# Designing a minibinder for a charged and aromatic protein surface

How does a small helical protein hold on to a surface where positive charges sit beside aromatic rings? Lysine and arginine end in charged groups that water solvates well, yet their long stems can pack against other side chains. Exposed rings offer nonpolar area, but only to a partner of suitable shape.

Our target, a resolvase/invertase-type recombinase catalytic domain-containing protein from Actinomycetes, poses this problem, and we approach it with a 63-residue minibinder. Every complex here is a computed model, and every binding outcome is a prediction rather than a measurement.

Target sequence: MSRLYLDEHKARGYIVVATEVADADVTSVRRDVMSLRMKGQSRIHFTKESDRRRRVILSELIRTGVRSHVYVSSAKHDEVARDECLSALIGDVSRLGVTHIVLERDDSIVKFDRRILFREIAAQGLGPSAIQYSHERSRDEPLLWISDAIAWSYGRGGEWRDRIDPLCTSIKVVP

Starting binder: MRRYSDAEADRIMADLERRFDALAAAGDSDGQDELLFEHHQRVANPRVWALILRLYERLGRQE

This is the structural model for those sequences.
Amino acid sequence: MSRLYLDEHKARGYIVVATEVADADVTSVRRDVMSLRMKGQSRIHFTKESDRRRRVILSELIRTGVRSHVYVSSAKHDEVARDECLSALIGDVSRLGVTHIVLERDDSIVKFDRRILFREIAAQGLGPSAIQYSHERSRDEPLLWISDAIAWSYGRGGEWRDRIDPLCTSIKVVP
Amino acid sequence: MRRYSDAEADRIMADLERRFDALAAAGDSDGQDELLFEHHQRVANPRVWALILRLYERLGRQE
Repeated sequence: MSRLYLDEHKARGYIVVATEVADADVTSVRRDVMSLRMKGQSRIHFTKESDRRRRVILSELIRTGVRSHVYVSSAKHDEVARDECLSALIGDVSRLGVTHIVLERDDSIVKFDRRILFREIAAQGLGPSAIQYSHERSRDEPLLWISDAIAWSYGRGGEWRDRIDPLCTSIKVVP
Repeated sequence: MRRYSDAEADRIMADLERRFDALAAAGDSDGQDELLFEHHQRVANPRVWALILRLYERLGRQE
């Protein structure tokens, strides 16, 4: 079984990245990601890294073997865009043996996320315990940094889009 | 997560609606959200699940 770690980025569209990590690999991948920090750095903020650091980080993420699903919406309103991305995500993961979704916590959107996720899981005909979801702060869950890095790189385009290609299992424009 | 009898589900549903409505009357939409989220995680019963969906829809309309 596996877990998803989800973050978003807004750049020429609304981008949601869900990184899939097998339950057996969670501890080792988390450790690998934490090892990428510079001395004195508490977490990786990909948008604040130099391009040299970004290339190193992405190369190391590829070596971990994690796989990510990318959803992109061009809807003008962020809530509509996020709804479209989360809806497509739940449609996909019901078939993949995913049992947990960890979202980056933003207090202003927790209620929105909970309502949409519950609606979509119910619409798939899944039982109450089929998929669980929680919101974690980035500082408390290093696996979210992977999705942050991929979302930024996708939005930036060019070289960065090319570099994350080995990490992306699927890329979907939604709805 | 455990399954509940029909009588247990009826009691949970009545309590859930009562508490949801009390929080609505108090203007506590954050409390309404938390109430529904907690029950979603703990209750494996289709009728309770359907009620939670309806209450989420009501909460969304309160805005």

The site includes a target helix carrying Lys111, Arg114, Arg115, Phe118 and Arg119, a loop containing Pro128 and Ser129, and a strand bearing Tyr133. The binder faces it mainly with its second and third helices. Each trial mutates the baseline, meaning the best binder so far, and is compared with it.

## Trial 1: Glu34→Val

Glu34, in the binder's second helix, forms a salt bridge with the target's Arg114. The binder bearing Glu34→Val is predicted to perform about like the baseline, and the mutation is not kept.

Valine is short and uncharged, and only grazes Arg114. The loss may be tolerable here because the binder's neighboring Asp33 also pairs with that arginine.

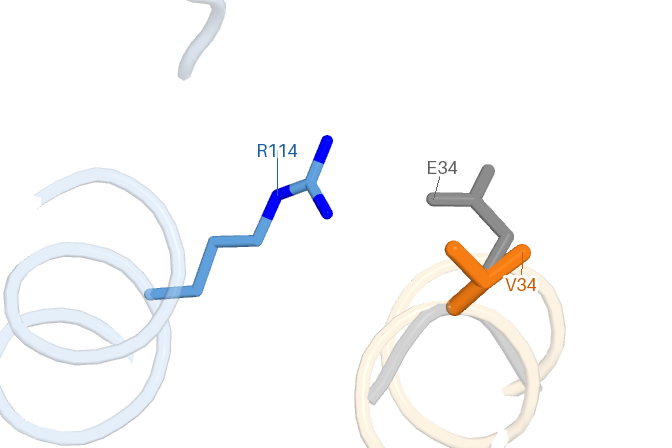
Glu34→Val beside the target's Arg114, with the old side chain in gray, the new one in orange and target residues in blue. Here and below, any dashes link polar atoms that lie close in one sampled model; the text follows the consensus of the predictions, so the two can differ.

## Trial 2: Phe37→Asp

Farther along the second helix, Phe37 rests against the target's Arg114 and Tyr133. Assuming the binder acquires Phe37→Asp, the complex is expected to be less stable, so phenylalanine stays.

The model yields no reliable placement for this variant. An acid near an arginine may look attractive, but aspartate probably cannot replace the broad surface that a ring presents to both target residues.

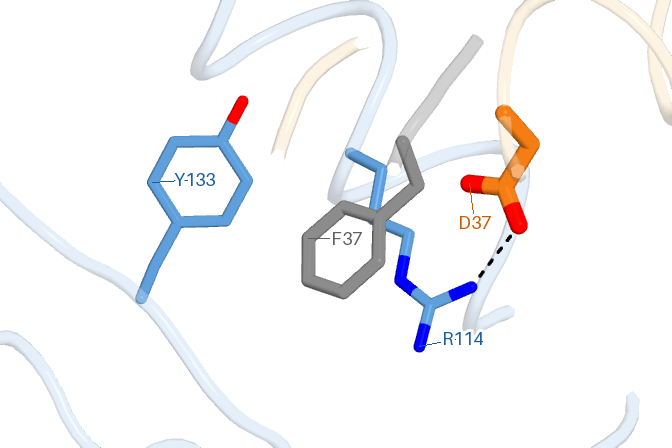
Phe37→Asp with the target's Arg114 and Tyr133.

## Trial 3: Asp33→Glu

Asp33, also in the second helix, lies against the target's Lys111 and makes a salt bridge with Arg114. The thing to know about Asp33→Glu is that it weakens the predicted interaction. The baseline stands.

Without a dependable pose, we have no new contacts to inspect. Since the charge is preserved, the extra methylene is the natural suspect: this position may suit a short side chain.

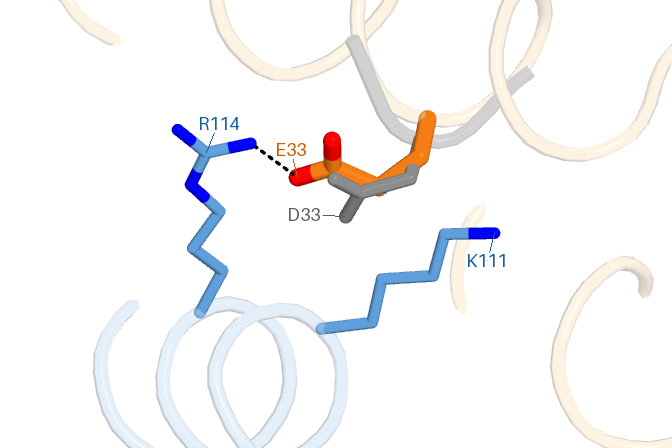
Asp33→Glu with the target's Lys111 and Arg114.

## Trial 4: Asn45→Ala

Asn45 sits in the loop between the binder's second and third helices and makes no lasting contact with the target. Grafting Asn45→Ala onto the baseline loosens its predicted grip, and the mutation is discarded.

The variant cannot be placed with confidence, and target contacts do not explain why. Asparagine often caps the start of a helix by hydrogen bonding to its backbone, so the cost could lie within the binder's own fold.

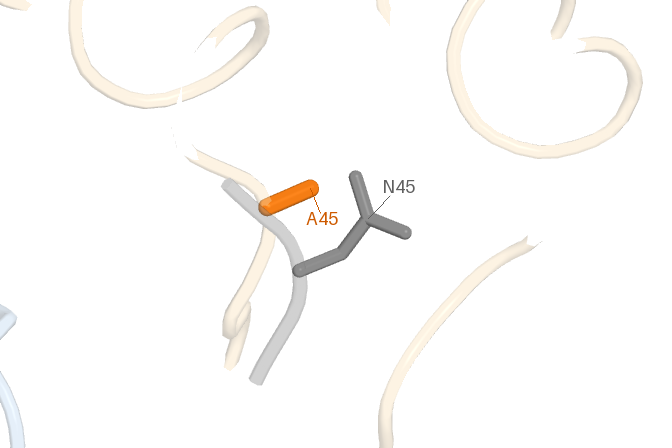
Asn45→Ala, with no target residue near enough to draw.

## Trial 5: Asp6→Ala, Asp33→Ser and His40→Asn

Asp6, in the first helix, has no steady partner on the target. Asp33 meets the target's Lys111 and Arg114, while His40, in the second helix, leans on Phe118 and Tyr133. With Asp6→Ala, Asp33→Ser and His40→Asn, predicted binding comes out stronger than for the baseline. All three are carried forward.

Ala6 likewise makes no steady contact. Ser33 still lies against Lys111 and now hydrogen bonds to Arg114 in place of the salt bridge. Asn40 stays against Phe118 and forms a hydrogen bond with Tyr133. Compact polar groups may fit these positions well, but the mutations arrive together, so none can be credited individually.

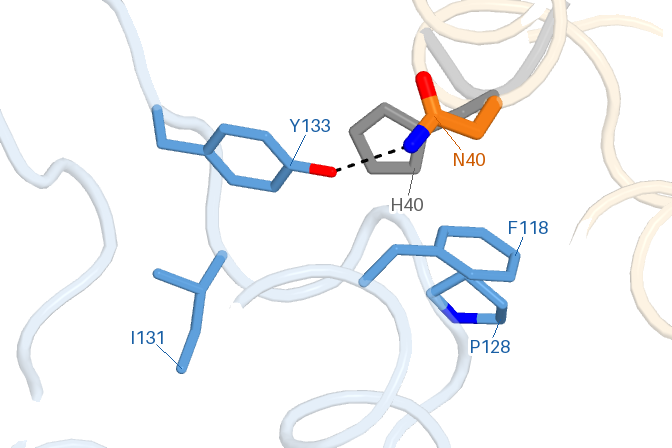
His40→Asn with the target's Phe118, Pro128, Ile131 and Tyr133.

## Trial 6: Phe37→Tyr

We return to Phe37, whose ring contacts the target's Arg114 and Tyr133. The binder bearing Phe37→Tyr outperforms the baseline in the prediction and takes its place.

Tyr37 preserves the packing and adds a hydrogen bond to the backbone of Tyr133. That bond is the likely source of the gain, since a strand's backbone offers a relatively fixed partner for a hydroxyl. Set beside the aspartate result, this suggests that polarity helps here when the ring is retained.

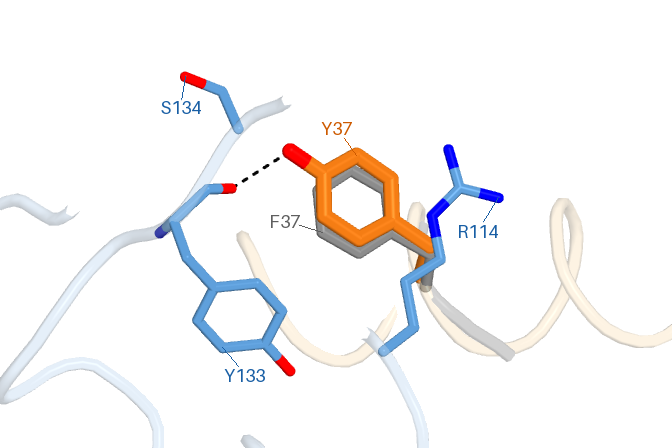
Phe37→Tyr with the target's Arg114, Tyr133 and Ser134.

## Trial 7: His39→Thr

His39 belongs to the second helix but does not consistently touch the target. Should the binder acquire His39→Thr, the modeled complex becomes more stable. This variant is the new baseline.

Thr39 makes no steady contact either. Elsewhere, the binder's Asn40 loses its hydrogen bond to the target's Tyr133, and the binder's Trp49 no longer rests on the target's Phe118 and Ala122. These losses do not explain an improvement; an effect on how the binder's helices settle together is only a conjecture.

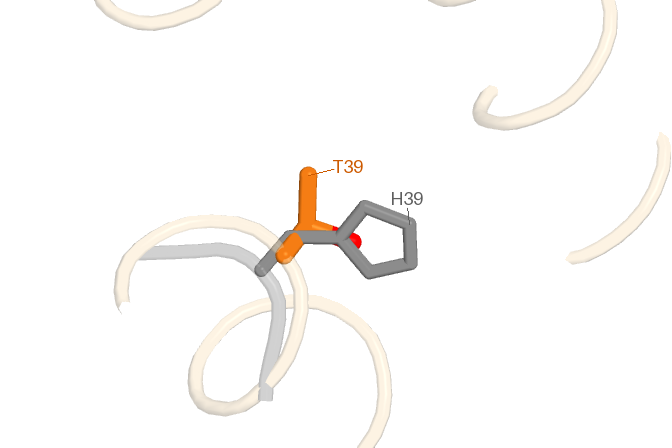
His39→Thr, with no target residue within drawing range.

## Trial 8: Glu34→Asp, Asn40→Leu and Glu63→Lys

In the baseline, Glu34 pairs with the target's Arg114, Asn40 lies against Phe118, and the C-terminal Glu63 forms a salt bridge with Lys111. The point to note about Glu34→Asp, Asn40→Leu and Glu63→Lys is that together they greatly weaken the predicted interaction. None is kept.

No trustworthy pose emerges. Aspartate shortens the reach toward Arg114, leucine replaces a polar group with a bulkier nonpolar one, and lysine brings positive charge toward Lys111. Any of these could contribute, and this trial cannot separate them.

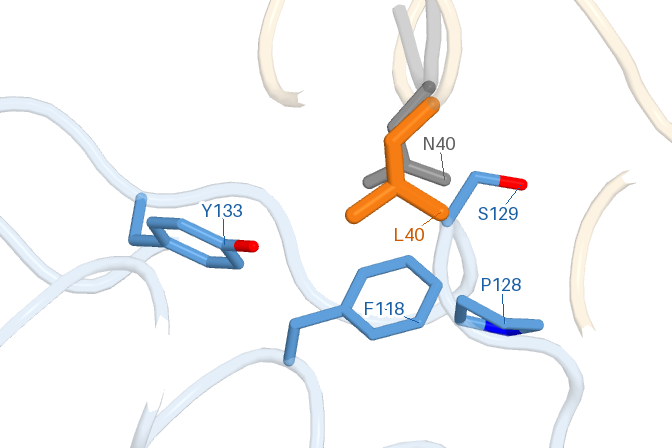
Asn40→Leu in superimposed designs, with the target's Phe118, Pro128, Ser129 and Tyr133.

## Trial 9: Tyr56→Leu

Tyr56, in the third helix, spreads across the target's Arg114, Arg115 and Phe118. Grafting Tyr56→Leu onto the baseline sharply loosens its predicted grip, so tyrosine remains.

The model again settles on no convincing arrangement. A flat aromatic ring can lie against both arginine side chains and another ring. Leucine is hydrophobic but smaller and branched, and probably cannot cover the same patch.

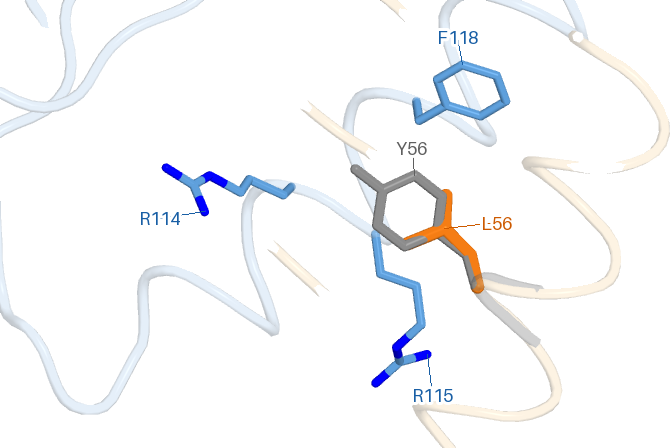
Tyr56→Leu in superimposed designs, with the target's Arg114, Arg115 and Phe118.

## Trial 10: Ala9→Val

Ala9, in the first helix, has no regular contact with the target. With Ala9→Val, computed binding comes out about equal to the baseline, which is retained.

Val9 also stays clear of the interface, which probably explains the tolerance. The binder's Asp30 gains packing against the target's Lys111, while its Met1 loses touch with the target's Ser129, with no evident net effect.

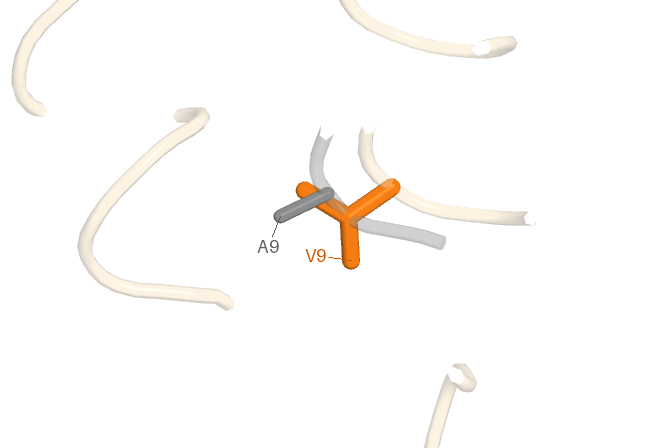
Ala9→Val, with no target residue close enough to show.

## Trial 11: Glu34→Asp, Tyr56→Leu and Gly60→Tyr

Glu34 pairs with the target's Arg114, Tyr56 covers Arg114, Arg115 and Phe118, and Gly60, in the third helix, just brushes Arg115. The binder bearing Glu34→Asp, Tyr56→Leu and Gly60→Tyr is predicted to fall far short of the baseline. The set is dropped.

The binder shifts on the target. Asp34 forms salt bridges with Arg114 and Arg115, Leu56 touches only Phe118, and Tyr60 rests on Arg119. The binder's Asp30 and Ser33 pick up contacts with Arg115, but its Ser29 and Asp30 lose their polar bonds to Lys111, and Met1 leaves the target's Ser129.

Tyr56→Leu is very costly by itself and may account for much of this result. The new contacts evidently do not compensate.

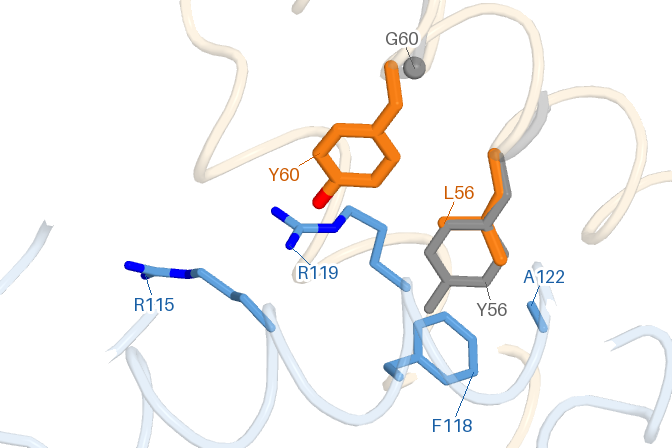
Tyr56→Leu and Gly60→Tyr in superimposed designs, with the target's Arg115, Phe118, Arg119 and Ala122.

## Trial 12: Ser5→Thr

Ser5 lies in the binder's N-terminal loop, without a steady target partner. If the binder acquires Ser5→Thr, the complex is predicted to be about as stable as before. Serine stays.

Thr5 finds no partner either. Adding a methyl group while keeping the hydroxyl probably changes little at a position outside the interface.

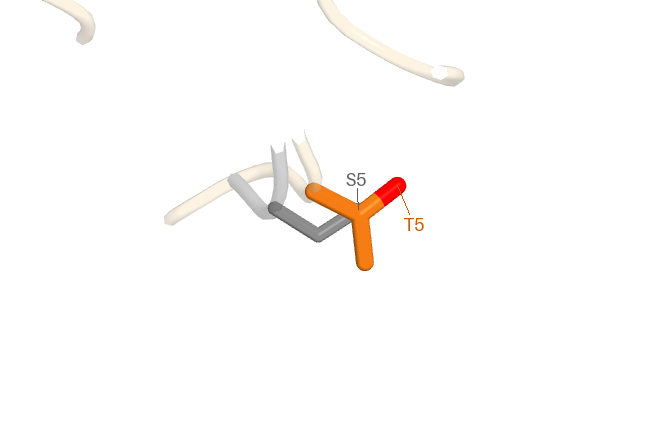
Ser5→Thr, with no target residue near enough to include.

## Trial 13: Arg54→Glu

Arg54 is in the third helix but makes no persistent target contact. The thing to know about Arg54→Glu is that it leaves the predicted interaction essentially alone. It is not adopted.

Glu54 does not engage the target. Although the site is positively charged, making the binder more negative seems to offer little when the new acid has no partner.

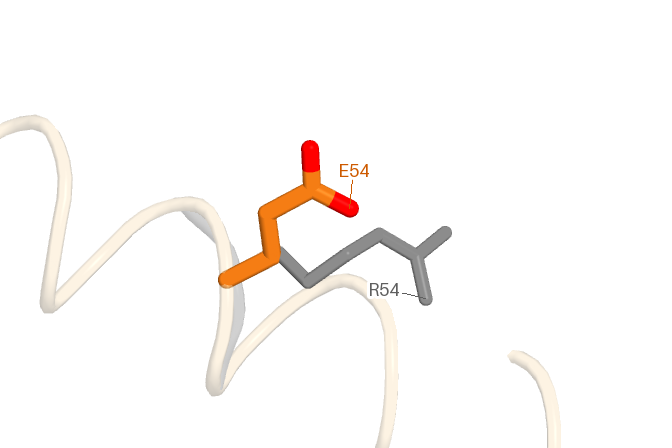
Arg54→Glu, with no target residue in drawing range.

## Trial 14: Arg61→Glu

Arg61, near the end of the third helix, also lacks a steady target contact. Grafting Arg61→Glu onto the baseline leaves its predicted grip about the same, and the baseline holds.

Glu61 forms no lasting contact, although the binder's Asp30 gains packing against the target's Lys111. As at position 54, the reversed charge is probably too loosely connected to the site to matter.

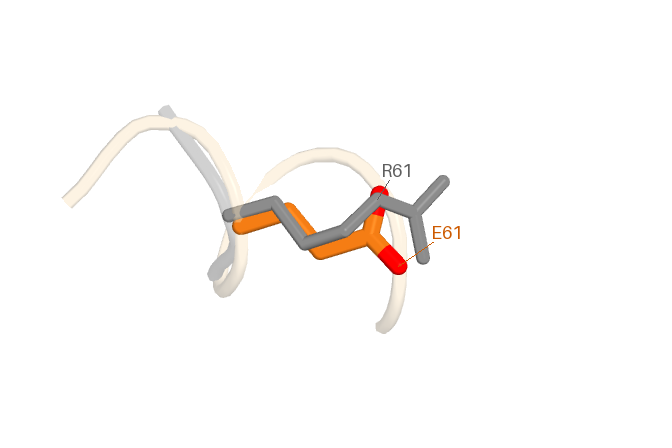
Arg61→Glu, with no target residue close enough to appear.

## Trial 15: Leu53→Ala

Leu53, in the third helix, nestles against the target's Phe118 and Arg119. With Leu53→Ala, predicted binding comes out much weaker than for the baseline, so leucine is retained.

The binder adopts a different pose, in which Ala53 only skims the target's Gln41. Leucine's bulk probably helps seat the helix against the phenylalanine ring and the arginine stem, a space that alanine's methyl group cannot fill.

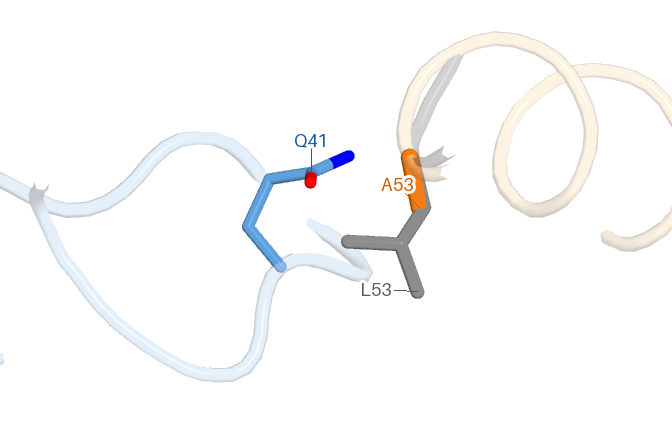
Leu53→Ala in superimposed designs, with the target's Gln41.

## Trial 16: Glu34→Val

We revisit Glu34, still paired with the target's Arg114, on a baseline that has changed since Trial 1. The binder bearing Glu34→Val is now predicted to perform far worse than the baseline, and glutamate stays.

Val34 again barely reaches Arg114, so the difference presumably lies in its surroundings. In Trial 1, Asp33 could still neutralize that arginine, whereas Ser33 offers only an uncharged hydrogen bond. This is a plausible explanation, although other positions have changed too. A mutation's effect depends on the design that receives it.

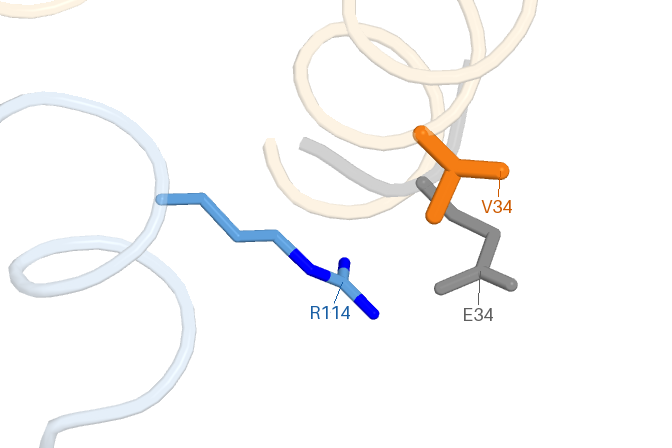
Glu34→Val next to the target's Arg114.

## What this target wants from a binder

The best design is the baseline established in Trial 7, carrying Asp6→Ala, Asp33→Ser, Phe37→Tyr, His39→Thr and His40→Asn. It is predicted to bind far better than the starting design, with a confidently modeled interface.

Final binder: MRRYSAAEADRIMADLERRFDALAAAGDSDGQSELLYETNQRVANPRVWALILRLYERLGRQE

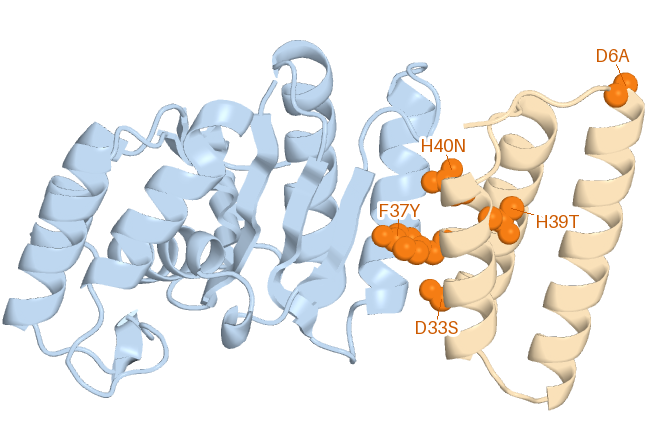
The whole final complex, with the target in pale blue, the binder in pale orange and side chains that differ from the start as orange spheres.

The predictions favor substantial side chains around the target's Phe118: a tyrosine at binder position 56 that also covers Arg114 and Arg115, and a leucine at 53 that reaches Arg119. The binder's Ile52 and Asn40 add to this patch, and its Trp49 lies on the target's Gly127 and Pro128, though none of these is tested alone. At position 37, they favor tyrosine, which combines ring packing with a hydrogen bond to the backbone of the target's Tyr133.

Around the target's positive charges, the predictions favor well-placed polar partners. Glu34 supplies the acid for Arg114, with the short Ser33 beside it, while the binder's Ser29, Asp30 and Glu63 engage Lys111. Away from the interface, they favor Asn45 and Thr39, for reasons the contacts leave open.

They disfavor shrinking positions 53 or 56, trading the ring at 37 for aspartate, lengthening 33 to glutamate, and removing the acid at 34 when 33 is neutral. Added negative charge without a partner on the target brings no predicted benefit.